Side Chains at the Interface: A Minibinder Against a Rothia DUF3263 Protein

The target is a DUF3263 domain-containing protein from Rothia, of which the sequence shown may be one domain.

Target: MESEREPTGEVIDAMEQPLSDEDGFEEKTDETREPESDTPTSALTDIEAAIIGLEKRRWKYPGAKEQAIRQQLSLSPIAYYQLLNTMIDTPRVIAVEPALTRRLREHRDNG

Starting binder, 80 residues: QEEEEEEEEEELKKYQLKFYKQRGRVKPYYKEYQKEVAKRTEGLSVKEMIKVFDEVFKKIYEKYPDEIKELVRKIEEEEQ

A model of the two together, with the target as the first chain:
Amino acid sequence: MESEREPTGEVIDAMEQPLSDEDGFEEKTDETREPESDTPTSALTDIEAAIIGLEKRRWKYPGAKEQAIRQQLSLSPIAYYQLLNTMIDTPRVIAVEPALTRRLREHRDNG
Amino acid sequence: QEEEEEEEEEELKKYQLKFYKQRGRVKPYYKEYQKEVAKRTEGLSVKEMIKVFDEVFKKIYEKYPDEIKELVRKIEEEEQ
Repeated sequence: MESEREPTGEVIDAMEQPLSDEDGFEEKTDETREPESDTPTSALTDIEAAIIGLEKRRWKYPGAKEQAIRQQLSLSPIAYYQLLNTMIDTPRVIAVEPALTRRLREHRDNG
Repeated sequence: QEEEEEEEEEELKKYQLKFYKQRGRVKPYYKEYQKEVAKRTEGLSVKEMIKVFDEVFKKIYEKYPDEIKELVRKIEEEEQ
């Protein structure tokens, strides 16, 4: 029955947990650091996630992608591709989308 | 006079777009650009990053204008 969370920067003798779980920051760097599935949300900003979403869509007619870029993201096409091009080489973004970023680099690098 | 500047800005945007979309065709210059933006954009907001991206591209273009123009022109000729 441990549905309780004791977040709190209180005492650590909550007897259970050696490490107050406050996360951990004073963490001692145990190797228990496991990747969480939710980590990606803090790894990508909202605009980065939106750009990746547009790159994963198929576009039904000419100009639909550019329209979505302008209307949904409020970016010019130049700004969109500036950001995308940086994202596909950035290790933080590659870690979230390794297959997509690799395919995009192949398109940009081989033309 | 003002119209010449506007035409130069529009032409610059055309080269800039090709620079990003066909970066393998401009790769030595794109690598220099990439190193510089990585240094200058850490921690910035998206709006600030976009300004840096434009500034860095302009510096690279000013350093290698004829080279970048020629590579972009080749790309455009192949697309026609």

Nothing here was measured in a laboratory; the structures and the binding effects alike are computational predictions.

The starting binder served as the first working design, and the first set of edits to it was K13H/R23D/Y30E. In the working design, the binder's Lys13, on helix 1, packed against target Ile78. Arg23, in the loop after that helix, formed salt bridges with target Asp89 and Asp109, hydrogen-bonded to the backbone of target Asn85, and lay against target Ile88 and Arg108. Tyr30, on helix 2, packed on target Asn85 and hydrogen-bonded to it. With all three changed, the modelled interaction became far weaker, and the working design stayed as it was. The model found no placement it could trust, so there are no new contacts to read. Putting a negative Asp23 near two target aspartates probably invited repulsion, though the three edits were never separated.

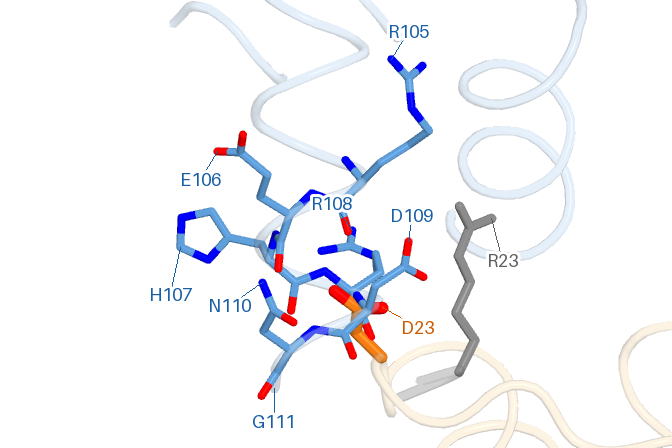
Close-up of R23D beside target Arg108 and Asp109, with the old side chain gray, the new one orange and the target's residues blue. The close-ups each come from a single predicted structure, whose polar contacts are dashed; the text goes by what most predictions agree on, which may be fewer bonds.

The next design carried Q16A/Y20F/D54A. On helix 1, the binder's Gln16 packed on target Ile78, while Tyr20 packed on target Gln82 and hydrogen-bonded to it, its backbone also bonding to target Asn85. Asp54, on helix 3, hydrogen-bonded to target Gln82 as well. Together these edits were predicted to weaken binding, by a clear margin but not a drastic one, so they were dropped. Phe20 kept its packing and its backbone bond, but Ala16 and Ala54 made no lasting contact with the target. The binder also shifted: Lys21 gained a salt bridge with target Glu66, while Arg23 lost its links to Asn85 and Asp89. Alanine is too short and plain to replace what Gln16 and Asp54 offered, which may be part of the cost.

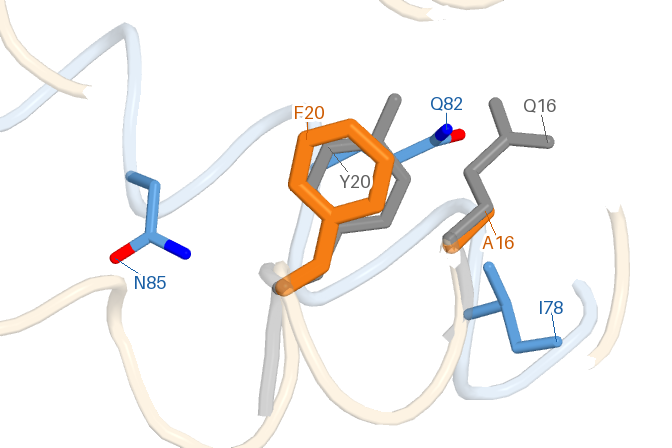
Close-up of Q16A and Y20F with target Ile78, Gln82 and Asn85, the old binder laid onto the new pose.

Q34S/I50L/D54Y came next, again on the starting binder. Gln34, on helix 2, hydrogen-bonded to target Asp89; Ile50, on helix 3, packed on target Ala79; and Asp54 hydrogen-bonded to target Gln82. This design was predicted to bind far more weakly, and the working design did not change. The model gave no dependable pose. Serine is shorter than glutamine and may not have reached Asp89, but any of the three edits could have done the harm.

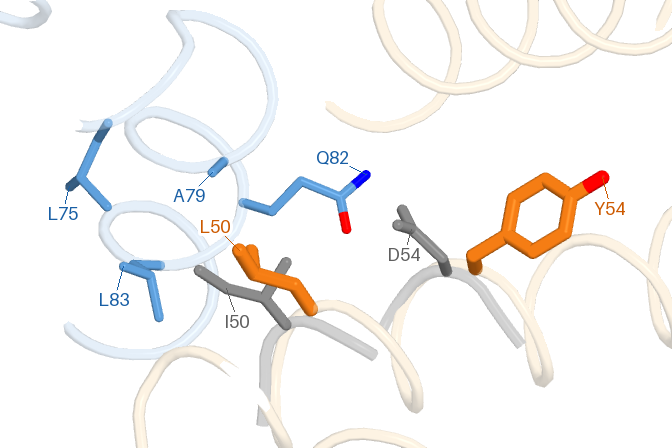
Close-up of I50L and D54Y near target Ala79, Gln82 and Leu83.

Another design combined F19H/Y20T/R23M. The binder's Phe19 had no steady contact with the target, whereas Tyr20 and Arg23 held the contacts already described with Gln82, Asn85, Asp89, Asp109 and Arg108. The modelled interaction weakened greatly, and the edits were set aside. No reliable pose emerged here either. Methionine has no charge to offer the two target aspartates, a possible cost that the other two edits leave unproven.

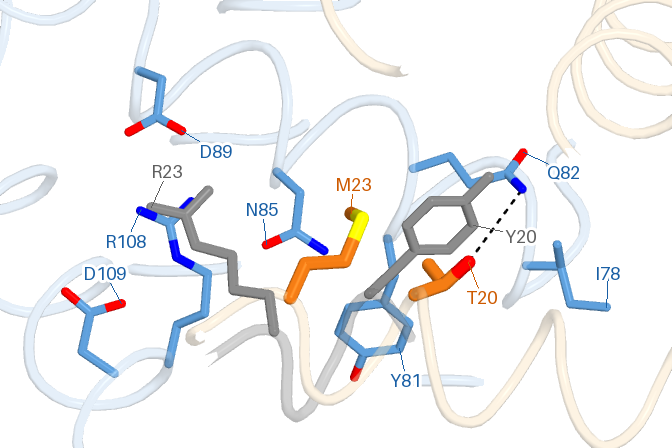
Close-up of Y20T and R23M, with target Gln82, Asn85, Asp89 and Asp109 among the residues drawn.

K21Q/G24A/F53S then touched three separate parts of the interface. Lys21, on helix 1, packed on target Tyr81. Gly24, in the loop, shared a backbone-to-backbone hydrogen bond with target Arg108. Phe53, on helix 3, packed across target Gln82, Leu83 and Thr86. Binding was predicted to weaken severely, and the working design stood. With no trustworthy pose, the individual losses can't be traced. Serine is small and polar, so it likely made a poor stand-in for a large aromatic ring beside Leu83.

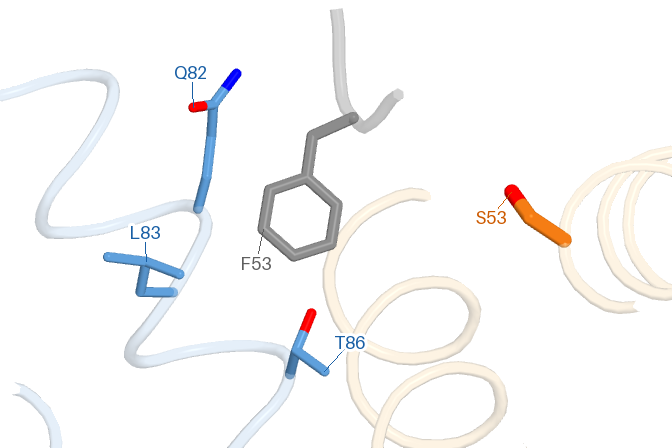
Close-up of F53S with target Gln82, Leu83 and Thr86, laid onto the earlier design's pose.

The design after that joined K13L/Q34D/I50M. The old residues were Lys13 against target Ile78, Gln34 bonded to target Asp89, and Ile50 against target Ala79. The result was a much weaker modelled interaction, so none of these edits went forward. The model could not settle the complex. Asp34 would have brought a second negative charge toward Asp89, and repulsion there is a reasonable guess, though not an isolated one.

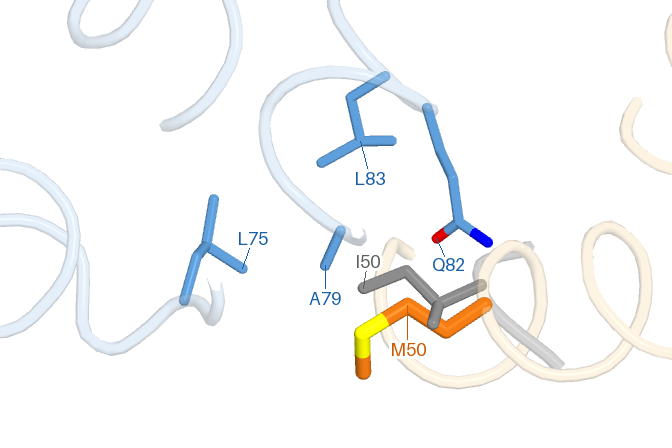
Close-up of I50M with target Leu75, Ala79, Gln82 and Leu83, laid onto the earlier design's pose.

K13L was also tested by itself. On paper it looks friendly, since it swaps a charged lysine for a greasy leucine opposite target Ile78. Even so, this one edit was predicted to weaken binding drastically, and Lys13 was kept. The pose was again unreliable. The contacts don't explain this result: packing on an isoleucine should not, on its own, demand a lysine.

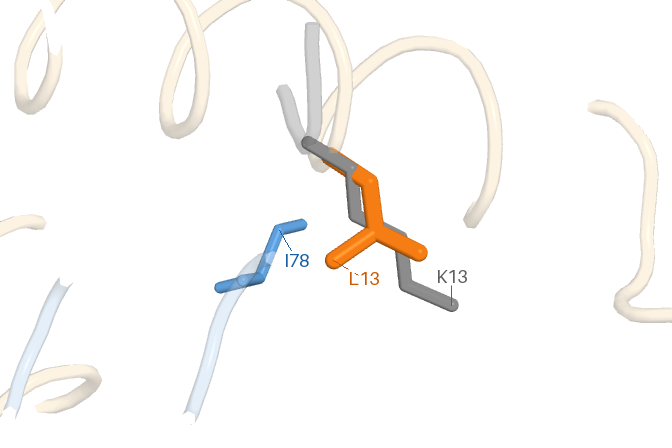
Close-up of K13L beside target Ile78, laid onto the earlier design's pose.

Y20K was another single edit. It replaced the tyrosine that packed on and hydrogen-bonded to target Gln82, at a position whose backbone also bonded to target Asn85. The modelled interaction fell off sharply, and Tyr20 remained. No confident arrangement was found. A possible reason is the positive charge, placed where a neutral ring had been.

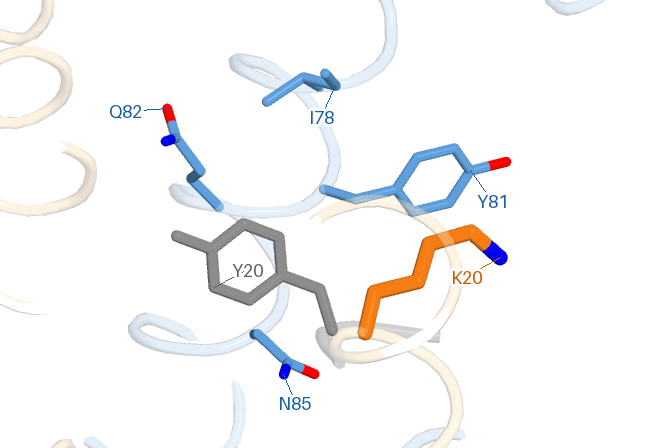
Close-up of Y20K with target Ile78, Tyr81, Gln82 and Asn85, laid onto the earlier design's pose.

M49V altered a helix 3 residue that only grazed target Leu83. Alone, it was predicted to weaken binding by a wide margin, so Met49 stayed. The model offered no firm pose. Valine is shorter than methionine, but so slight a contact does not account for so large a drop.

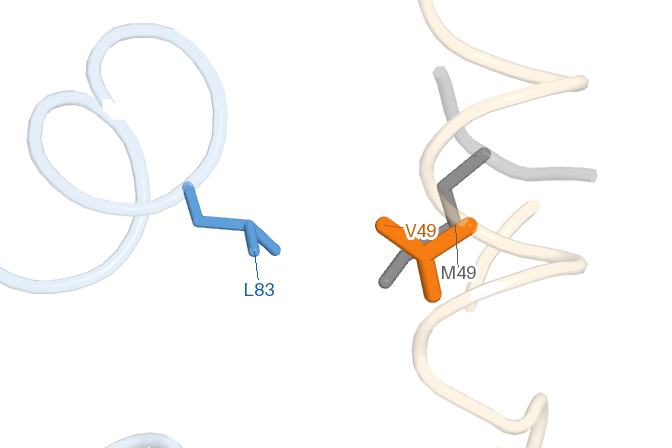
Close-up of M49V near target Leu83.

Y20A/Y30F/L71M returned to familiar ground. Tyr20 had its contacts with target Gln82 and Asn85, Tyr30 packed on and hydrogen-bonded to Asn85, and Leu71, on helix 4, had no steady contact with the target. This time the modelled interaction grew clearly stronger, and the design became the new working design, carrying all three edits. Ala20 still packed on Gln82 and kept its backbone bond to Asn85; Phe30 and Met71 made no steady target contact. The binder shifted, so that Leu17 now reached target Pro77, Lys21 formed a salt bridge with target Glu66, and Arg23 hydrogen-bonded to target His107 while giving up its links to Asn85 and Asp89. The smaller side chain at position 20 may have allowed this resettling, but the gain belongs to the trio.

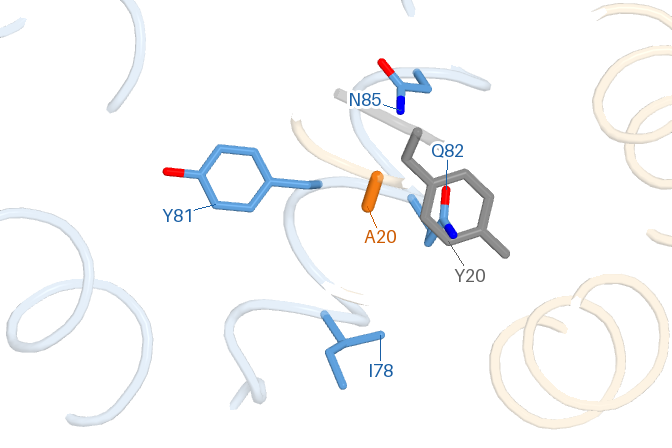
Close-up of Y20A with target Ile78, Tyr81, Gln82 and Asn85.

On that new base came L17W/A20Y/G24R. Leu17 packed on target Pro77, Ile78 and Tyr81; Ala20 packed on Gln82, with its backbone bonded to Asn85; and Gly24 shared its backbone bond with target Arg108. The outcome was a far weaker predicted interaction, and the working design was retained. Here the new contacts can be read. Trp17 touched the same three residues, Tyr20 hydrogen-bonded to the backbone of Tyr81 and packed on Tyr81 and Asn85, and Arg24 lay against Asn110. Lys21, however, lost both its salt bridge with Glu66 and its packing on Tyr81. Three larger side chains may simply have crowded the fit.

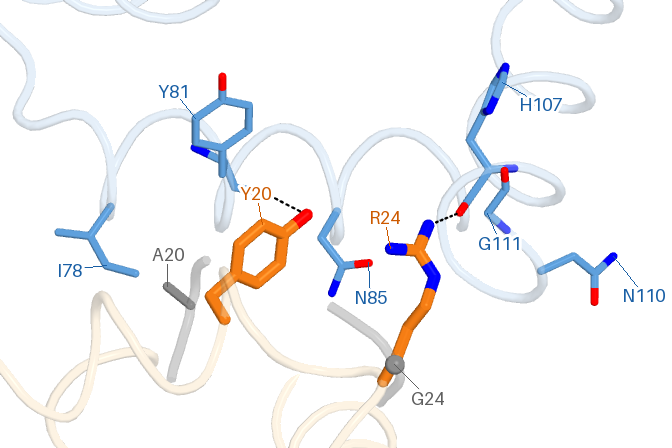
Close-up of A20Y and G24R with target Tyr81, Asn85 and Asn110, the old binder laid onto the new pose.

F19Q changed a helix 1 residue that barely met target Gln82 in the working design. This single edit was predicted to weaken binding heavily, and Phe19 was kept. The pose was not dependable. A polar amide is a very different thing from a hydrophobic ring, but the faint contact with Gln82 does not explain the size of the loss.

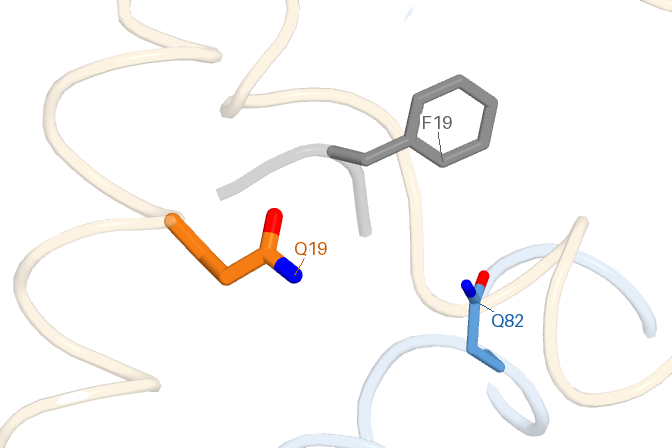
Close-up of F19Q near target Gln82, laid onto the earlier design's pose.

L17T/R25N/F53M followed. Leu17 held its place on Pro77, Ile78 and Tyr81. Arg25, in the loop, packed on target Arg108 and shared a backbone bond with it, despite their like charges. Phe53 packed on Gln82 and Leu83. The combination weakened the modelled interaction greatly, and the working design carried on unchanged. No pose could be trusted. Threonine is smaller and more polar than leucine, so weaker hydrophobic packing is one plausible cause among three edits.

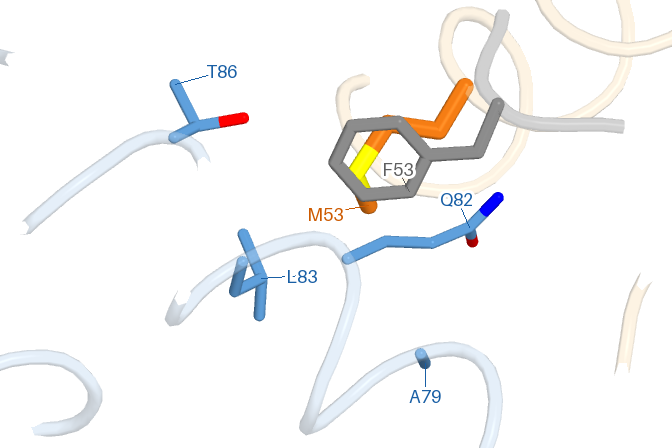
Close-up of F53M with target Ala79, Gln82, Leu83 and Thr86.

Y33K was made alone on helix 2, where Tyr33 packed on target Gln82 and hydrogen-bonded to it. Its predicted effect was a large loss of binding strength, and the tyrosine stayed. The model reached no secure placement. Lysine brings a charge and no aromatic ring, which may suit the neutral Gln82 less well.

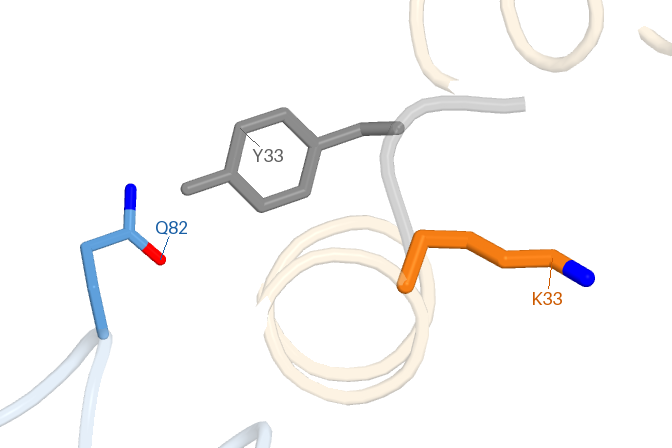
Close-up of Y33K beside target Gln82, laid onto the earlier design's pose.

F53N tested position 53 in isolation, with Phe53 packed on target Gln82 and Leu83. Binding was predicted to weaken by a large margin, and the edit was discarded. Asn53 still packed on Gln82 but no longer on Leu83. Elsewhere, Ala20 lost its packing on Gln82, and Arg23 lost its bonds to His107 and the backbone of Gly111. A polar amide is probably a poor partner for the hydrophobic Leu83.

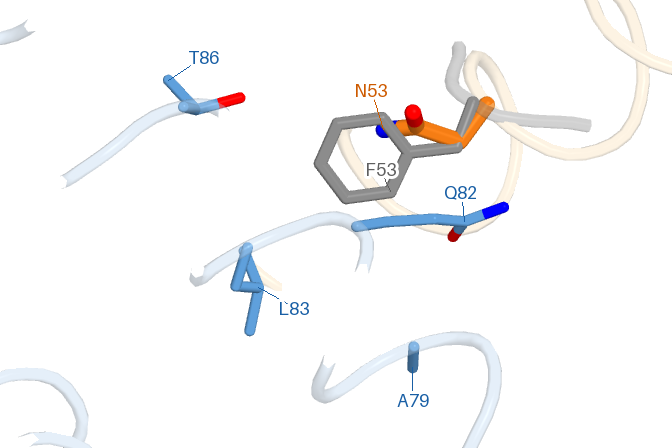
Close-up of F53N with target Gln82, Leu83 and nearby Ala79 and Thr86.

A20Y/K21Y/G24F put three aromatic residues close together. Ala20 packed on Gln82 and bonded through its backbone to Asn85, Lys21 paired with Glu66 and packed on Tyr81, and Gly24 held its backbone bond to Arg108. The modelled interaction became much weaker, so the working design held. There was no believable pose to examine. Tyr21 cannot pair its charge with Glu66, since it has none, and that may have contributed.

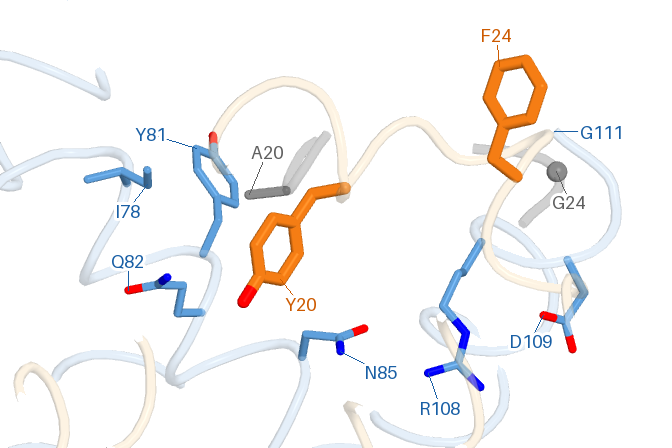
Close-up of A20Y and G24F, with target Gln82, Asn85 and Arg108 among the residues drawn.

A38N was a single edit on helix 2, where Ala38 had no steady contact with the target. The modelled interaction became far stronger, and A38N joined the working design. Asn38 packed on target Asp89 and hydrogen-bonded to it. Nearby, Gln34 now packed on Asn85 and hydrogen-bonded to Thr86, while Arg23 lost its bond to His107 and its packing on Gly111. A neutral, polar side chain beside a charged aspartate is the likely source of the gain.

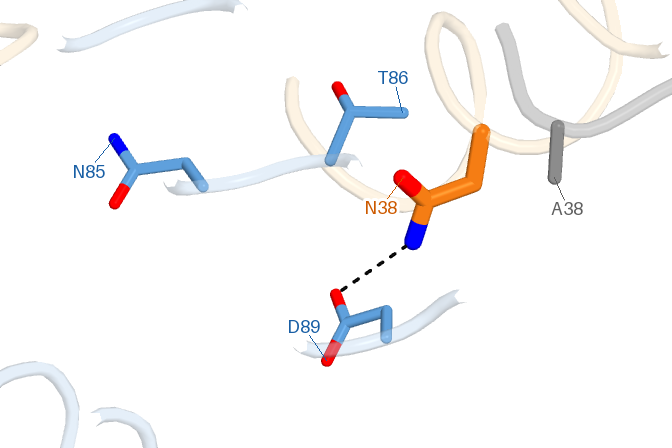
Close-up of A38N with target Asn85, Thr86 and Asp89.

Q22H/P28G/F53M was then built on the improved binder. Gln22, in the loop, only brushed target Arg108; Pro28, at the start of helix 2, had no steady target contact; and Phe53 packed on Gln82 and Leu83. Predicted binding weakened drastically, and the edits were not kept. Met53 still packed on both of its target residues, but the pose shifted: Asn38 lost its packing on Asp89, Met49 its packing on Leu83, and Gly24 its backbone bond to His107. Glycine is more flexible than proline and may have loosened the start of helix 2, though nothing here isolates it.

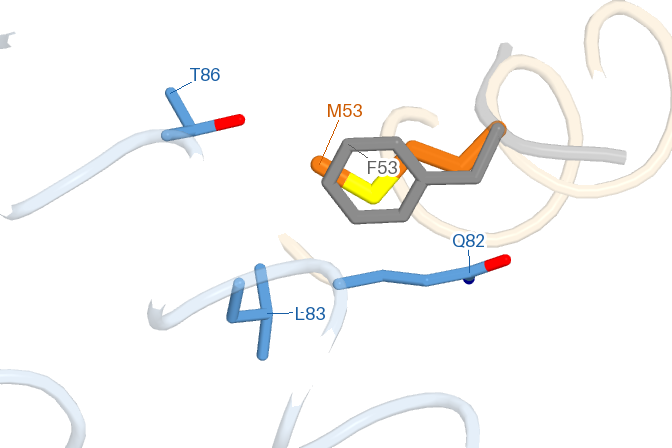
Close-up of F53M with target Gln82, Leu83 and Thr86.

R23S/V37T/N38L was also made on the design carrying Asn38. Arg23 now only skimmed target His107 and Arg108, Val37 lightly touched Thr86, and Asn38 held Asp89. The modelled interaction was much weaker, and the working design remained. Ser23 hydrogen-bonded to Asn85 and Thr37 still just touched Thr86, but Leu38 packed on Thr86 instead of engaging Asp89, and Gln34 lost its contacts with Asn85 and Thr86. Leucine's side chain cannot hydrogen-bond to an aspartate, which probably mattered.

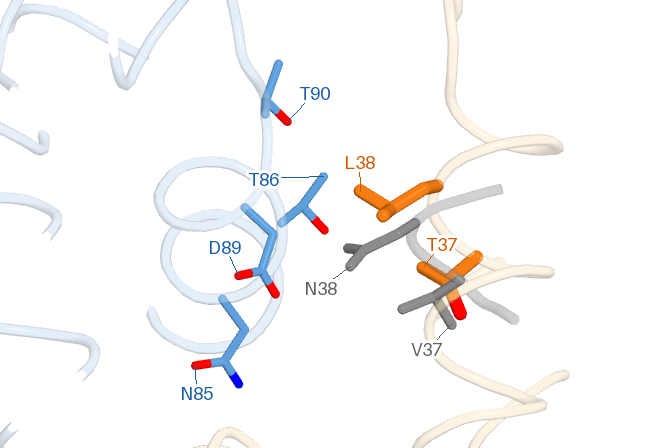
Close-up of V37T and N38L with target Asn85, Thr86, Asp89 and Thr90.

The best design overall was therefore the one completed by A38N, carrying Y20A/Y30F/L71M/A38N relative to the start. Its modelled interaction was far stronger than the starting binder's.

Final binder: QEEEEEEEEEELKKYQLKFAKQRGRVKPYFKEYQKEVNKRTEGLSVKEMIKVFDEVFKKIYEKYPDEIKEMVRKIEEEEQ

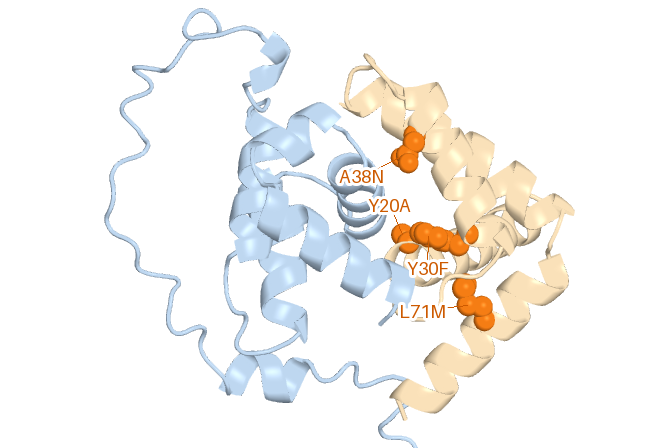
The whole final complex, target pale blue and binder pale orange, with the side chains that differ from the start as orange spheres.

What, then, do the predictions favor against this target? On helix 3, they favor hydrophobic side chains: Phe53 on Gln82 and Leu83, Met49 on Leu83, and Ile50 on Ala79. Asparagine at 53 and valine at 49 each did great harm alone; serine and methionine at 53, and both changes at 50, failed only in company. On helix 1, Leu17 suits Pro77 and Ile78, and Lys13 is worth keeping, even though its contact with Ile78 doesn't say why. Position 20 favors a small alanine, with some doubt because it arrived alongside two other edits; lysine there was costly alone, and tyrosine did badly when it was put back in combinations. A positive charge at 21 can answer Glu66, and glycine at 24 leaves room for backbone bonds to His107 and Arg108, but both were tested only in groups.

On helix 2, the clearest lesson is asparagine at 38, facing Asp89, with the neutral amide of Gln34 close by. Avoid a negative charge near Asp89, a greasy residue at 38, and a polar one against Leu83. Phe19 and Tyr33 also deserve caution, since changing either alone was predicted to be costly despite modest or absent contacts in the final interface. Arg23 is less certain: its early salt bridges faded as the design improved, and it was never changed by itself.